Side-chain replacements in a minibinder against Cmr5

The target is Cmr5, a bacterial protein associated with type III-B CRISPR systems: MAGGTVMQTLSQRRAARALELLENITEKGETRNEFSQFCKSFPTMILQNGLGQAIAFIKSKKDKDDKPDYKYDTMYNTLNAWLKELTLIKDDVLREINYMNAQEYLHIQMESLKFLEWIKRYENAEIFK

The starting design is a minibinder of 63 residues: QTYTPFELELLEFVREYLRDTPDPKDAKALVDFLKNNGLTPEFLDAIRENVEGGEEIVRFVER

Co-folded model of the target and the binder:
Amino acid sequence: MAGGTVMQTLSQRRAARALELLENITEKGETRNEFSQFCKSFPTMILQNGLGQAIAFIKSKKDKDDKPDYKYDTMYNTLNAWLKELTLIKDDVLREINYMNAQEYLHIQMESLKFLEWIKRYENAEIFK
Amino acid sequence: QTYTPFELELLEFVREYLRDTPDPKDAKALVDFLKNNGLTPEFLDAIRENVEGGEEIVRFVER
Repeated sequence: MAGGTVMQTLSQRRAARALELLENITEKGETRNEFSQFCKSFPTMILQNGLGQAIAFIKSKKDKDDKPDYKYDTMYNTLNAWLKELTLIKDDVLREINYMNAQEYLHIQMESLKFLEWIKRYENAEIFK
Repeated sequence: QTYTPFELELLEFVREYLRDTPDPKDAKALVDFLKNNGLTPEFLDAIRENVEGGEEIVRFVER
């Protein structure tokens, strides 16, 4: 161990990863703004309807051209990447969530909400366009 | 009064949410979450005993 290893708390990792994922978004304009507005409401949707219903909803949504709706698709991919990084899922949360037991499901719901609060905080700070 | 790791995680989640969500309207979403997850009376007691503002939240959950 030649150098010091800096251990991050899970909260620091959430914040850093949320920021990184948002910084990598190249979409601009009104479509980006629609994503930003959805980030502010999505945690409440999960709290009220449960994670399973919320992710099924956003995965099902298509735009006027029958393609994935940008704000929902981007939200799904952002959350899915985080859950995969934590190894709470192997590949795709929508396909895997129905095989989780109650404790796994509650844990992944709480983890998703903690992560999405950082996403919401960054979007409320209006540091992305 | 020994809590499982999941109970401790839930208590911390509730504590953080209440700290960040002072508006009573936003607290309703937390109440819905707790109701929808089938929490036991023992979990509700833990929230009541260990979370600042927890007694009020539990009252709404139990209504």

The site is helical and joins target residues from Thr44 to Gln48 with a longer stretch from Gln103 to Arg121. The target's Leu47, Leu106, Met110 and Leu113 offer a hydrophobic surface, bordered by polar residues such as His107, Gln109, Lys114 and Glu117. The binder meets it with helices 1 and 2. All structures and outcomes here are computed, so they are plausible predictions that no measurement has checked.

Each mutant is compared with the baseline, the best design so far, which at first is the starting design.

The first mutant changes Leu10 to Pro in binder helix 1, where leucine rests against target Met110. It underperforms in silico and is set aside. No reliable placement on the target emerges, probably because proline, which lacks a backbone amide hydrogen, disturbs the helix while also removing a hydrophobic contact.

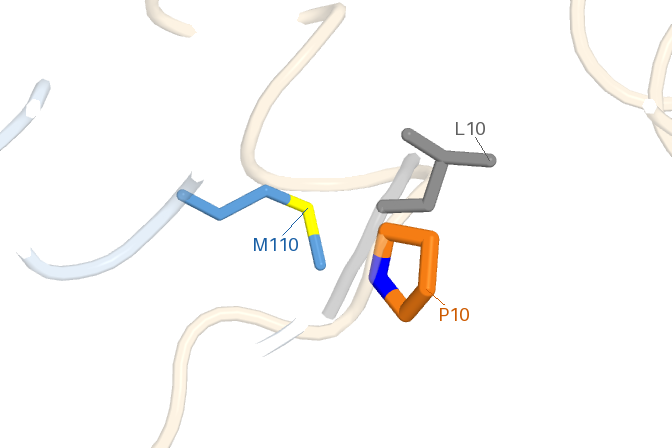
Leu10 to Pro, overlaid on the baseline pose near target Met110, with the old side chain gray, the new one orange and target residues blue. The close-ups each come from a single predicted structure, whose polar contacts are dashed; only those that persist from model to model count as bonds in the text.

Next door, Glu9 to Leu replaces a binder residue that hydrogen-bonds to target His107, lies against His107 and Met110, and forms a salt bridge with Lys114. The modelled interface deteriorates, and glutamate stays. The mutant's position is uncertain, but a bulky nonpolar group may sit poorly between the target's histidine and lysine.

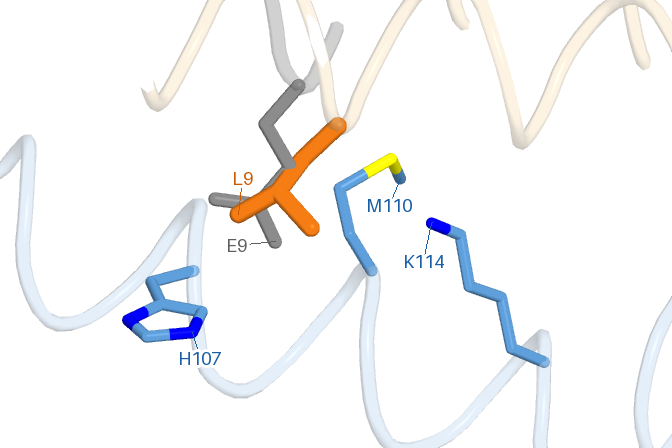
Glu9 to Leu, with target His107, Met110 and Lys114.

A turn further along helix 1, Phe13 to Pro removes a ring that contacts target Met110, Leu113 and Lys114. This mutant underperforms the baseline and has no dependable docked arrangement. Lost packing and a distorted helix could both contribute.

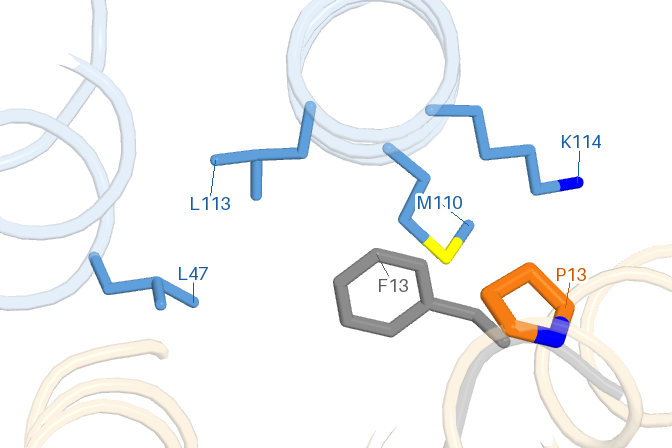
Phe13 to Pro, overlaid on the baseline pose, with target Leu47, Met110, Leu113 and Lys114.

Thr21 to His alters the binder loop after helix 1, where threonine has no consistent contact with the target. The modelled interface improves greatly, and the mutant becomes the baseline. His21 hydrogen-bonds to target Glu117, and a backbone hydrogen bond appears between binder Phe33 and target Leu47. Histidine is longer than threonine and can donate a hydrogen bond from its ring, so it probably reaches a carboxylate that threonine cannot.

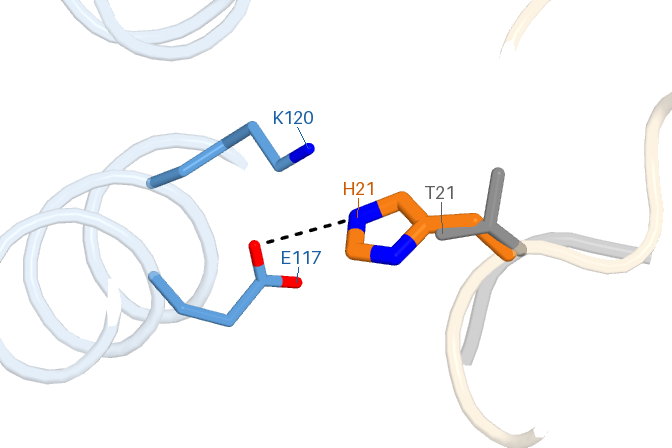
Thr21 to His, with target Glu117 and Lys120.

In binder helix 3, Phe43 to Met replaces another residue without a lasting target contact. The mutant outperforms the baseline in silico, and Met43 is carried forward with His21. Methionine does not engage the target either, but contacts shift elsewhere. Binder Phe6 gains packing against target His107 and Met110, and binder Glu12 forms a salt bridge with target Lys114. Meanwhile binder Asp32 leaves target Gln48, and the new backbone hydrogen bond disappears. A flexible side chain may let the helices settle differently, though the contacts give no direct explanation.

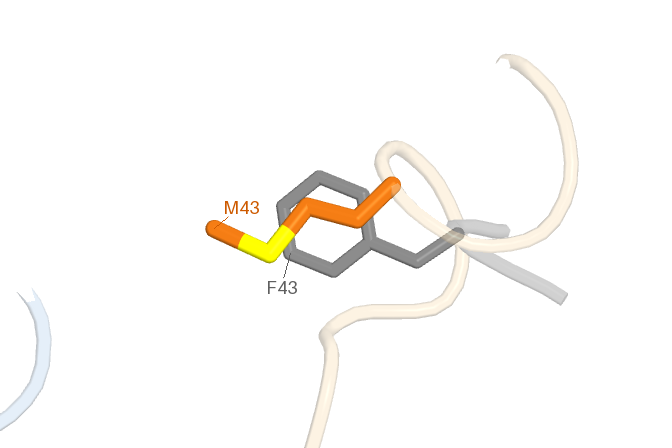
Phe43 to Met, with no target residue near enough to draw.

Ala29 to Leu enlarges a side chain on binder helix 2 that touches target Leu47. The modelled interface improves, so Leu29 joins His21 and Met43 in the baseline. Leucine keeps the Leu47 contact and extends to target Thr44 and Gln48, probably filling space that a methyl group leaves empty.

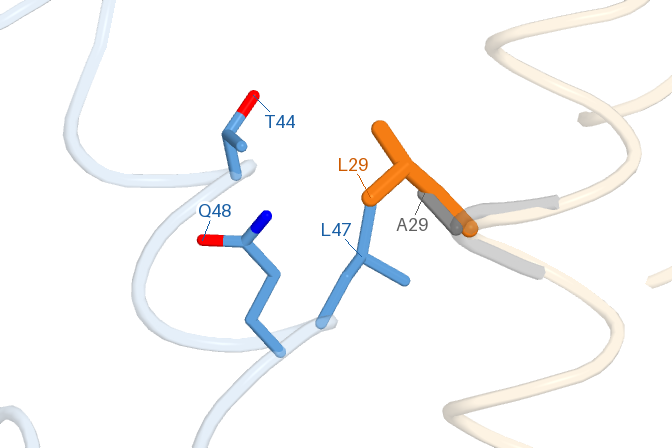
Ala29 to Leu, with target Thr44, Leu47 and Gln48.

Early in binder helix 1, Phe6 to Leu replaces a ring that now lies against target Gln103, Leu106, His107 and Met110. The result is about level, and the baseline stands. Leucine keeps these contacts except Met110, while binder Met43 comes against target Leu106. An aromatic ring appears unnecessary here.

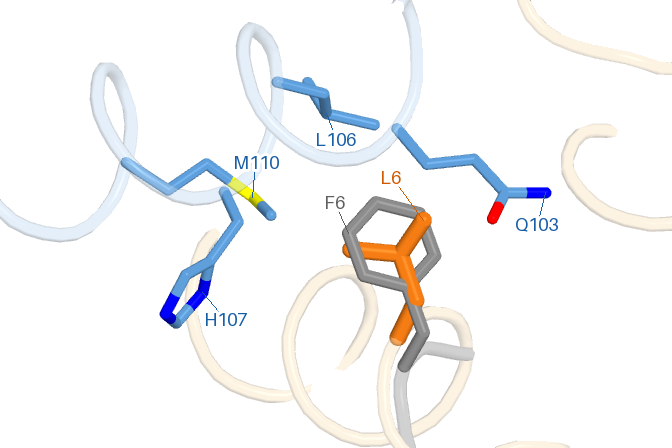
Phe6 to Leu, with target Gln103, Leu106, His107 and Met110.

Phe13 to Glu puts a charge where the binder's ring meets target Met110, Leu113 and Lys114. The mutant underperforms by a wide margin in silico and cannot be placed reliably. Glutamate suits helices, so the likely cause is the exchange of a large nonpolar surface for a carboxylate that is costly to bury. Together with the proline result, this suggests that the side chain itself matters.

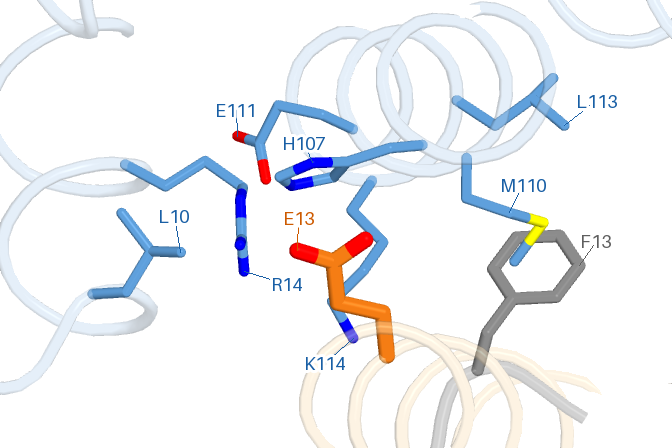
Phe13 to Glu, with nearby target residues including Met110, Glu111, Leu113 and Lys114.

On binder helix 2, Phe33 to Trp enlarges a ring nestled among target Leu47, Leu106, Gln109, Met110 and Leu113. The modelled interface holds steady, and phenylalanine is retained. Tryptophan preserves those contacts and adds a hydrogen bond to Gln109. There seems to be room for it, but the added bond may do little more than replace one with water.

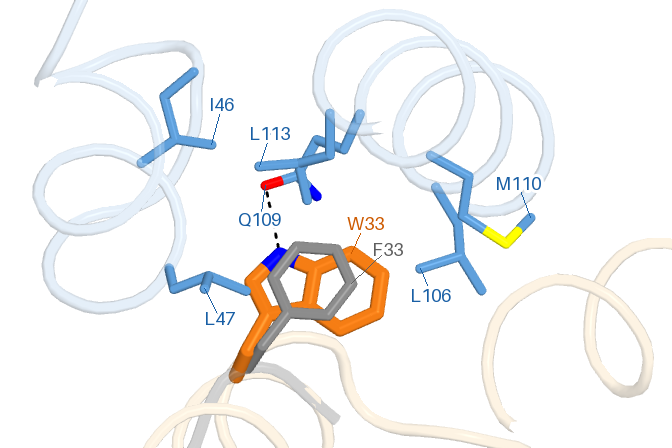
Phe33 to Trp, with target Leu47, Leu106, Gln109, Met110 and Leu113.

Phe6 to Glu introduces a charge where the binder touches target Gln103, Leu106, His107 and Met110. The mutant roughly matches the baseline and is not adopted. Glutamate contacts only Gln103, to which it hydrogen-bonds. Since both leucine and glutamate are tolerated, position 6 probably lies at the rim, where water can reach a charge.

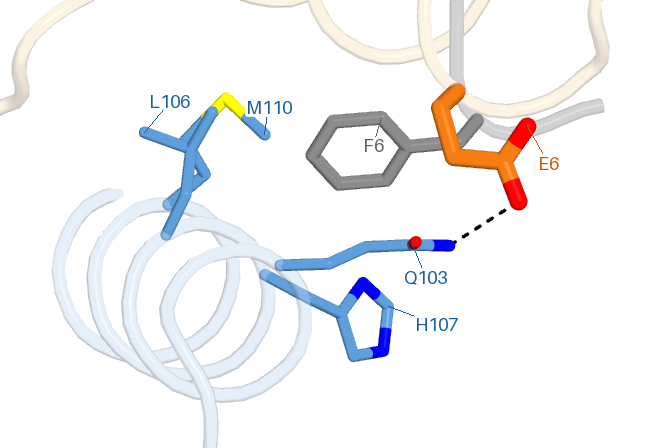
Phe6 to Glu, with target Gln103, Leu106, His107 and Met110.

Glu9 to Pro changes a binder residue that, in the current baseline, hydrogen-bonds to target His107 and rests against His107 and Met110. The modelled interface deteriorates. Proline only grazes target Met110 and Lys114, and it probably strains helix 1 in addition to losing the hydrogen bond.

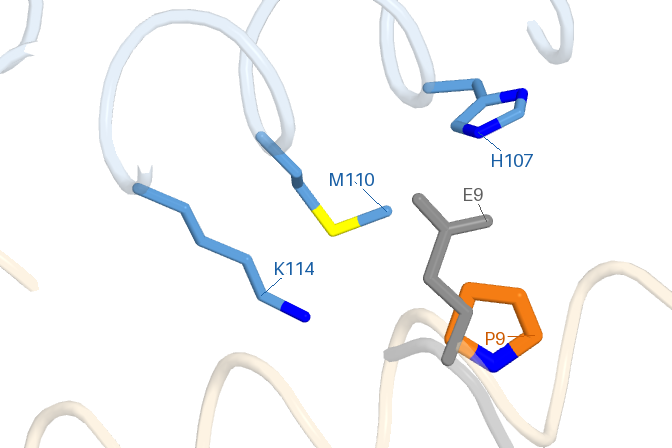
Glu9 to Pro, with target His107, Met110 and Lys114.

Phe33 to Leu shrinks the binder side chain that spans target Leu47, Leu106, Gln109, Met110 and Leu113. In silico, the mutant underperforms. Leucine still reaches Leu47, Gln109 and Leu113 but loses Leu106 and Met110. Given that tryptophan is tolerated, covering this patch seems to take a large ring.

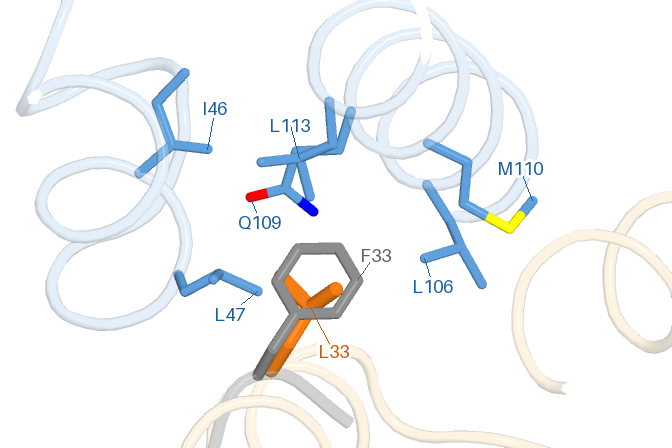
Phe33 to Leu, with target Leu47, Leu106, Gln109, Met110 and Leu113.

Further along binder helix 2, Asn36 to His replaces a residue that merely brushes target Leu47 and Gln48. The outcome is essentially unchanged, and asparagine stays. Histidine skims the same residues and target Asn49, apparently too lightly to matter.

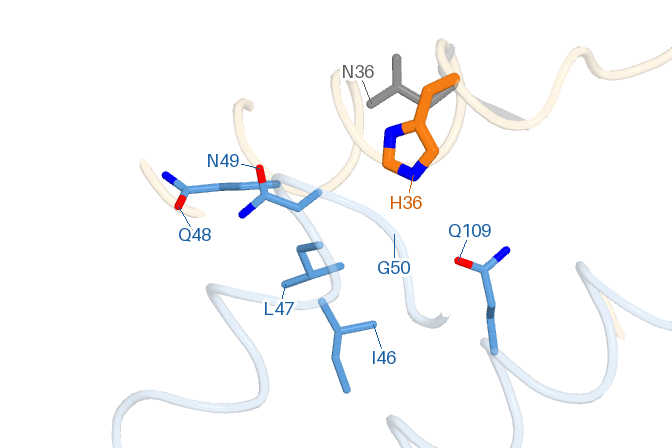
Asn36 to His, with nearby target residues including Leu47, Gln48 and Asn49.

Asn36 to Ile makes that same light contact with target Leu47 and Gln48 nonpolar. This mutant is on a par with the baseline and is not kept. Isoleucine settles against target Asn49, while binder Phe33 loses contact with target Met110. The two changes may offset each other, or both may be minor.

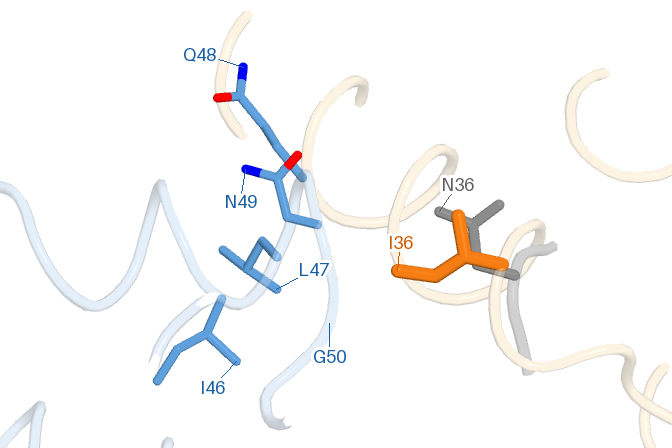
Asn36 to Ile, with target Ile46 through Gly50.

Glu9 to Ser shortens the binder side chain that hydrogen-bonds to target His107 and also touches Met110. The modelled interface neither improves nor deteriorates appreciably, so glutamate remains. Serine makes only glancing contact with target Met110 and Lys114, and binder Phe33 loses Met110. The His107 hydrogen bond therefore seems dispensable in this baseline. Proline more likely suffers from backbone strain, and leucine, tested on the starting design, from its nonpolar bulk.

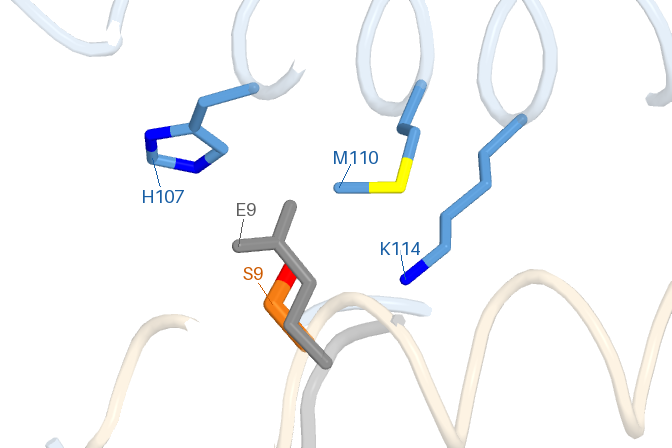
Glu9 to Ser, with target His107, Met110 and Lys114.

At the binder's C-terminus, Arg63 to Ser removes a charge that has no regular partner on the target. The effect is neutral, and the baseline is kept. Serine also stays clear of the target, as expected so far from the site.

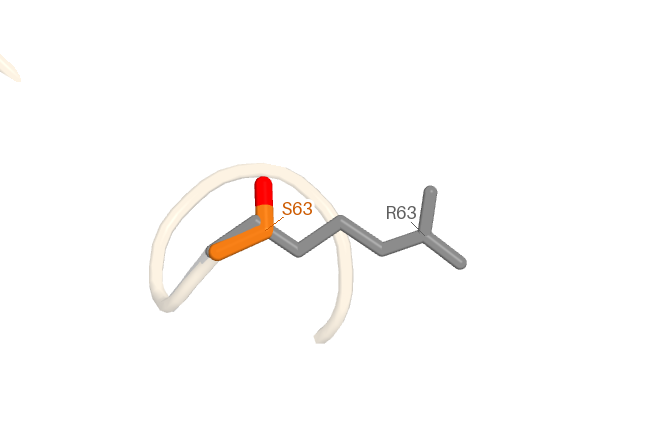
Arg63 to Ser, with no target residue near enough to draw.

Near the binder's other end, Thr2 to Asn changes a loop residue with no persistent target contact. The mutant performs much like the baseline and is set aside. Asparagine finds no partner either, so the interface is probably unaffected.

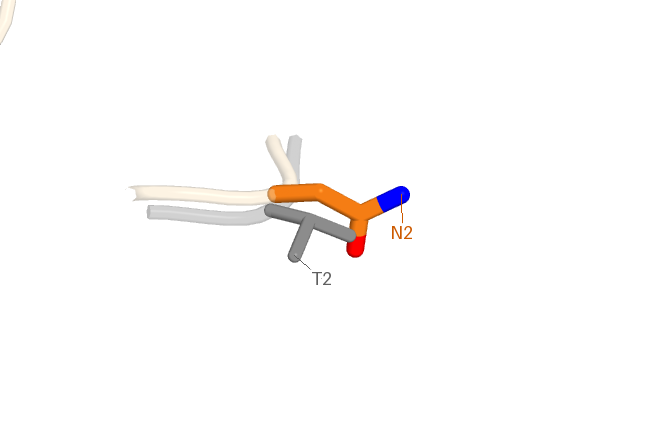
Thr2 to Asn, with no target residue near enough to draw.

Glu16 to Lys reverses a charge on binder helix 1, where glutamate lightly touches target Lys114. The prediction hardly moves, and glutamate is retained. Lysine makes no stable contact and may avoid the target's positive charges by pointing into solvent.

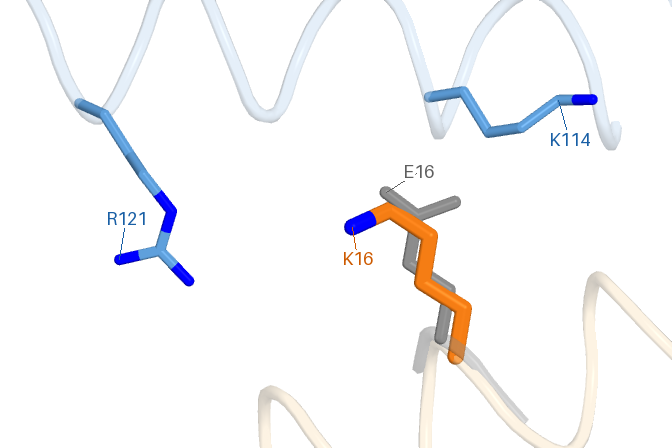
Glu16 to Lys, with target Lys114 and Arg121.

The best design of the series combines Thr21 to His, Phe43 to Met and Ala29 to Leu. It far outperforms the starting design in silico, and its interface is predicted with confidence.

Its sequence is: QTYTPFELELLEFVREYLRDHPDPKDAKLLVDFLKNNGLTPEMLDAIRENVEGGEEIVRFVER

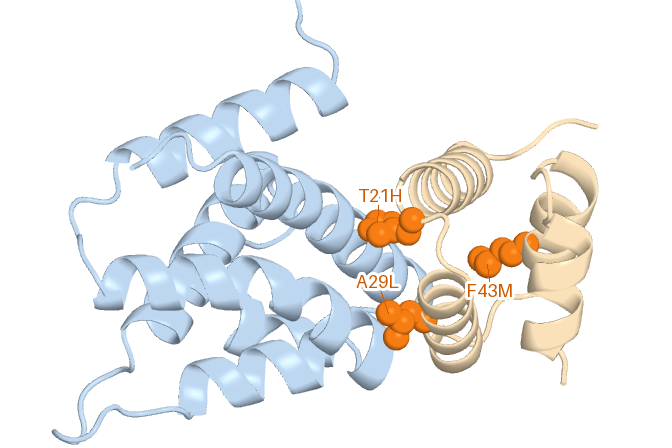
The final complex, with the target pale blue, the binder pale orange and the replaced side chains His21, Leu29 and Met43 as orange spheres.

Against this target, the predictions favor a hydrophobic center built on binder positions 13 and 33. Phe13 covers target Met110, Leu113 and Lys114, while phenylalanine or tryptophan at 33 spans target Leu47, Leu106, Met110 and Leu113. Leucine at 29 extends the packing to target Thr44 and Gln48, and methionine at 43 seems to help indirectly.

Around that center, the predictions most strongly reward histidine at binder position 21, within hydrogen-bonding reach of target Glu117. The model also pairs binder Tyr17, Asp20 and Asn37 with target Leu47, Arg121 and Gln109, respectively, although no mutant tests them. Binder position 9 accepts glutamate or serine, and positions 2, 6, 16, 36 and 63 tolerate the replacements tried. The predictions disfavor proline within helix 1, leucine at 9, a smaller side chain such as leucine at 33 and, above all, a negative charge at 13.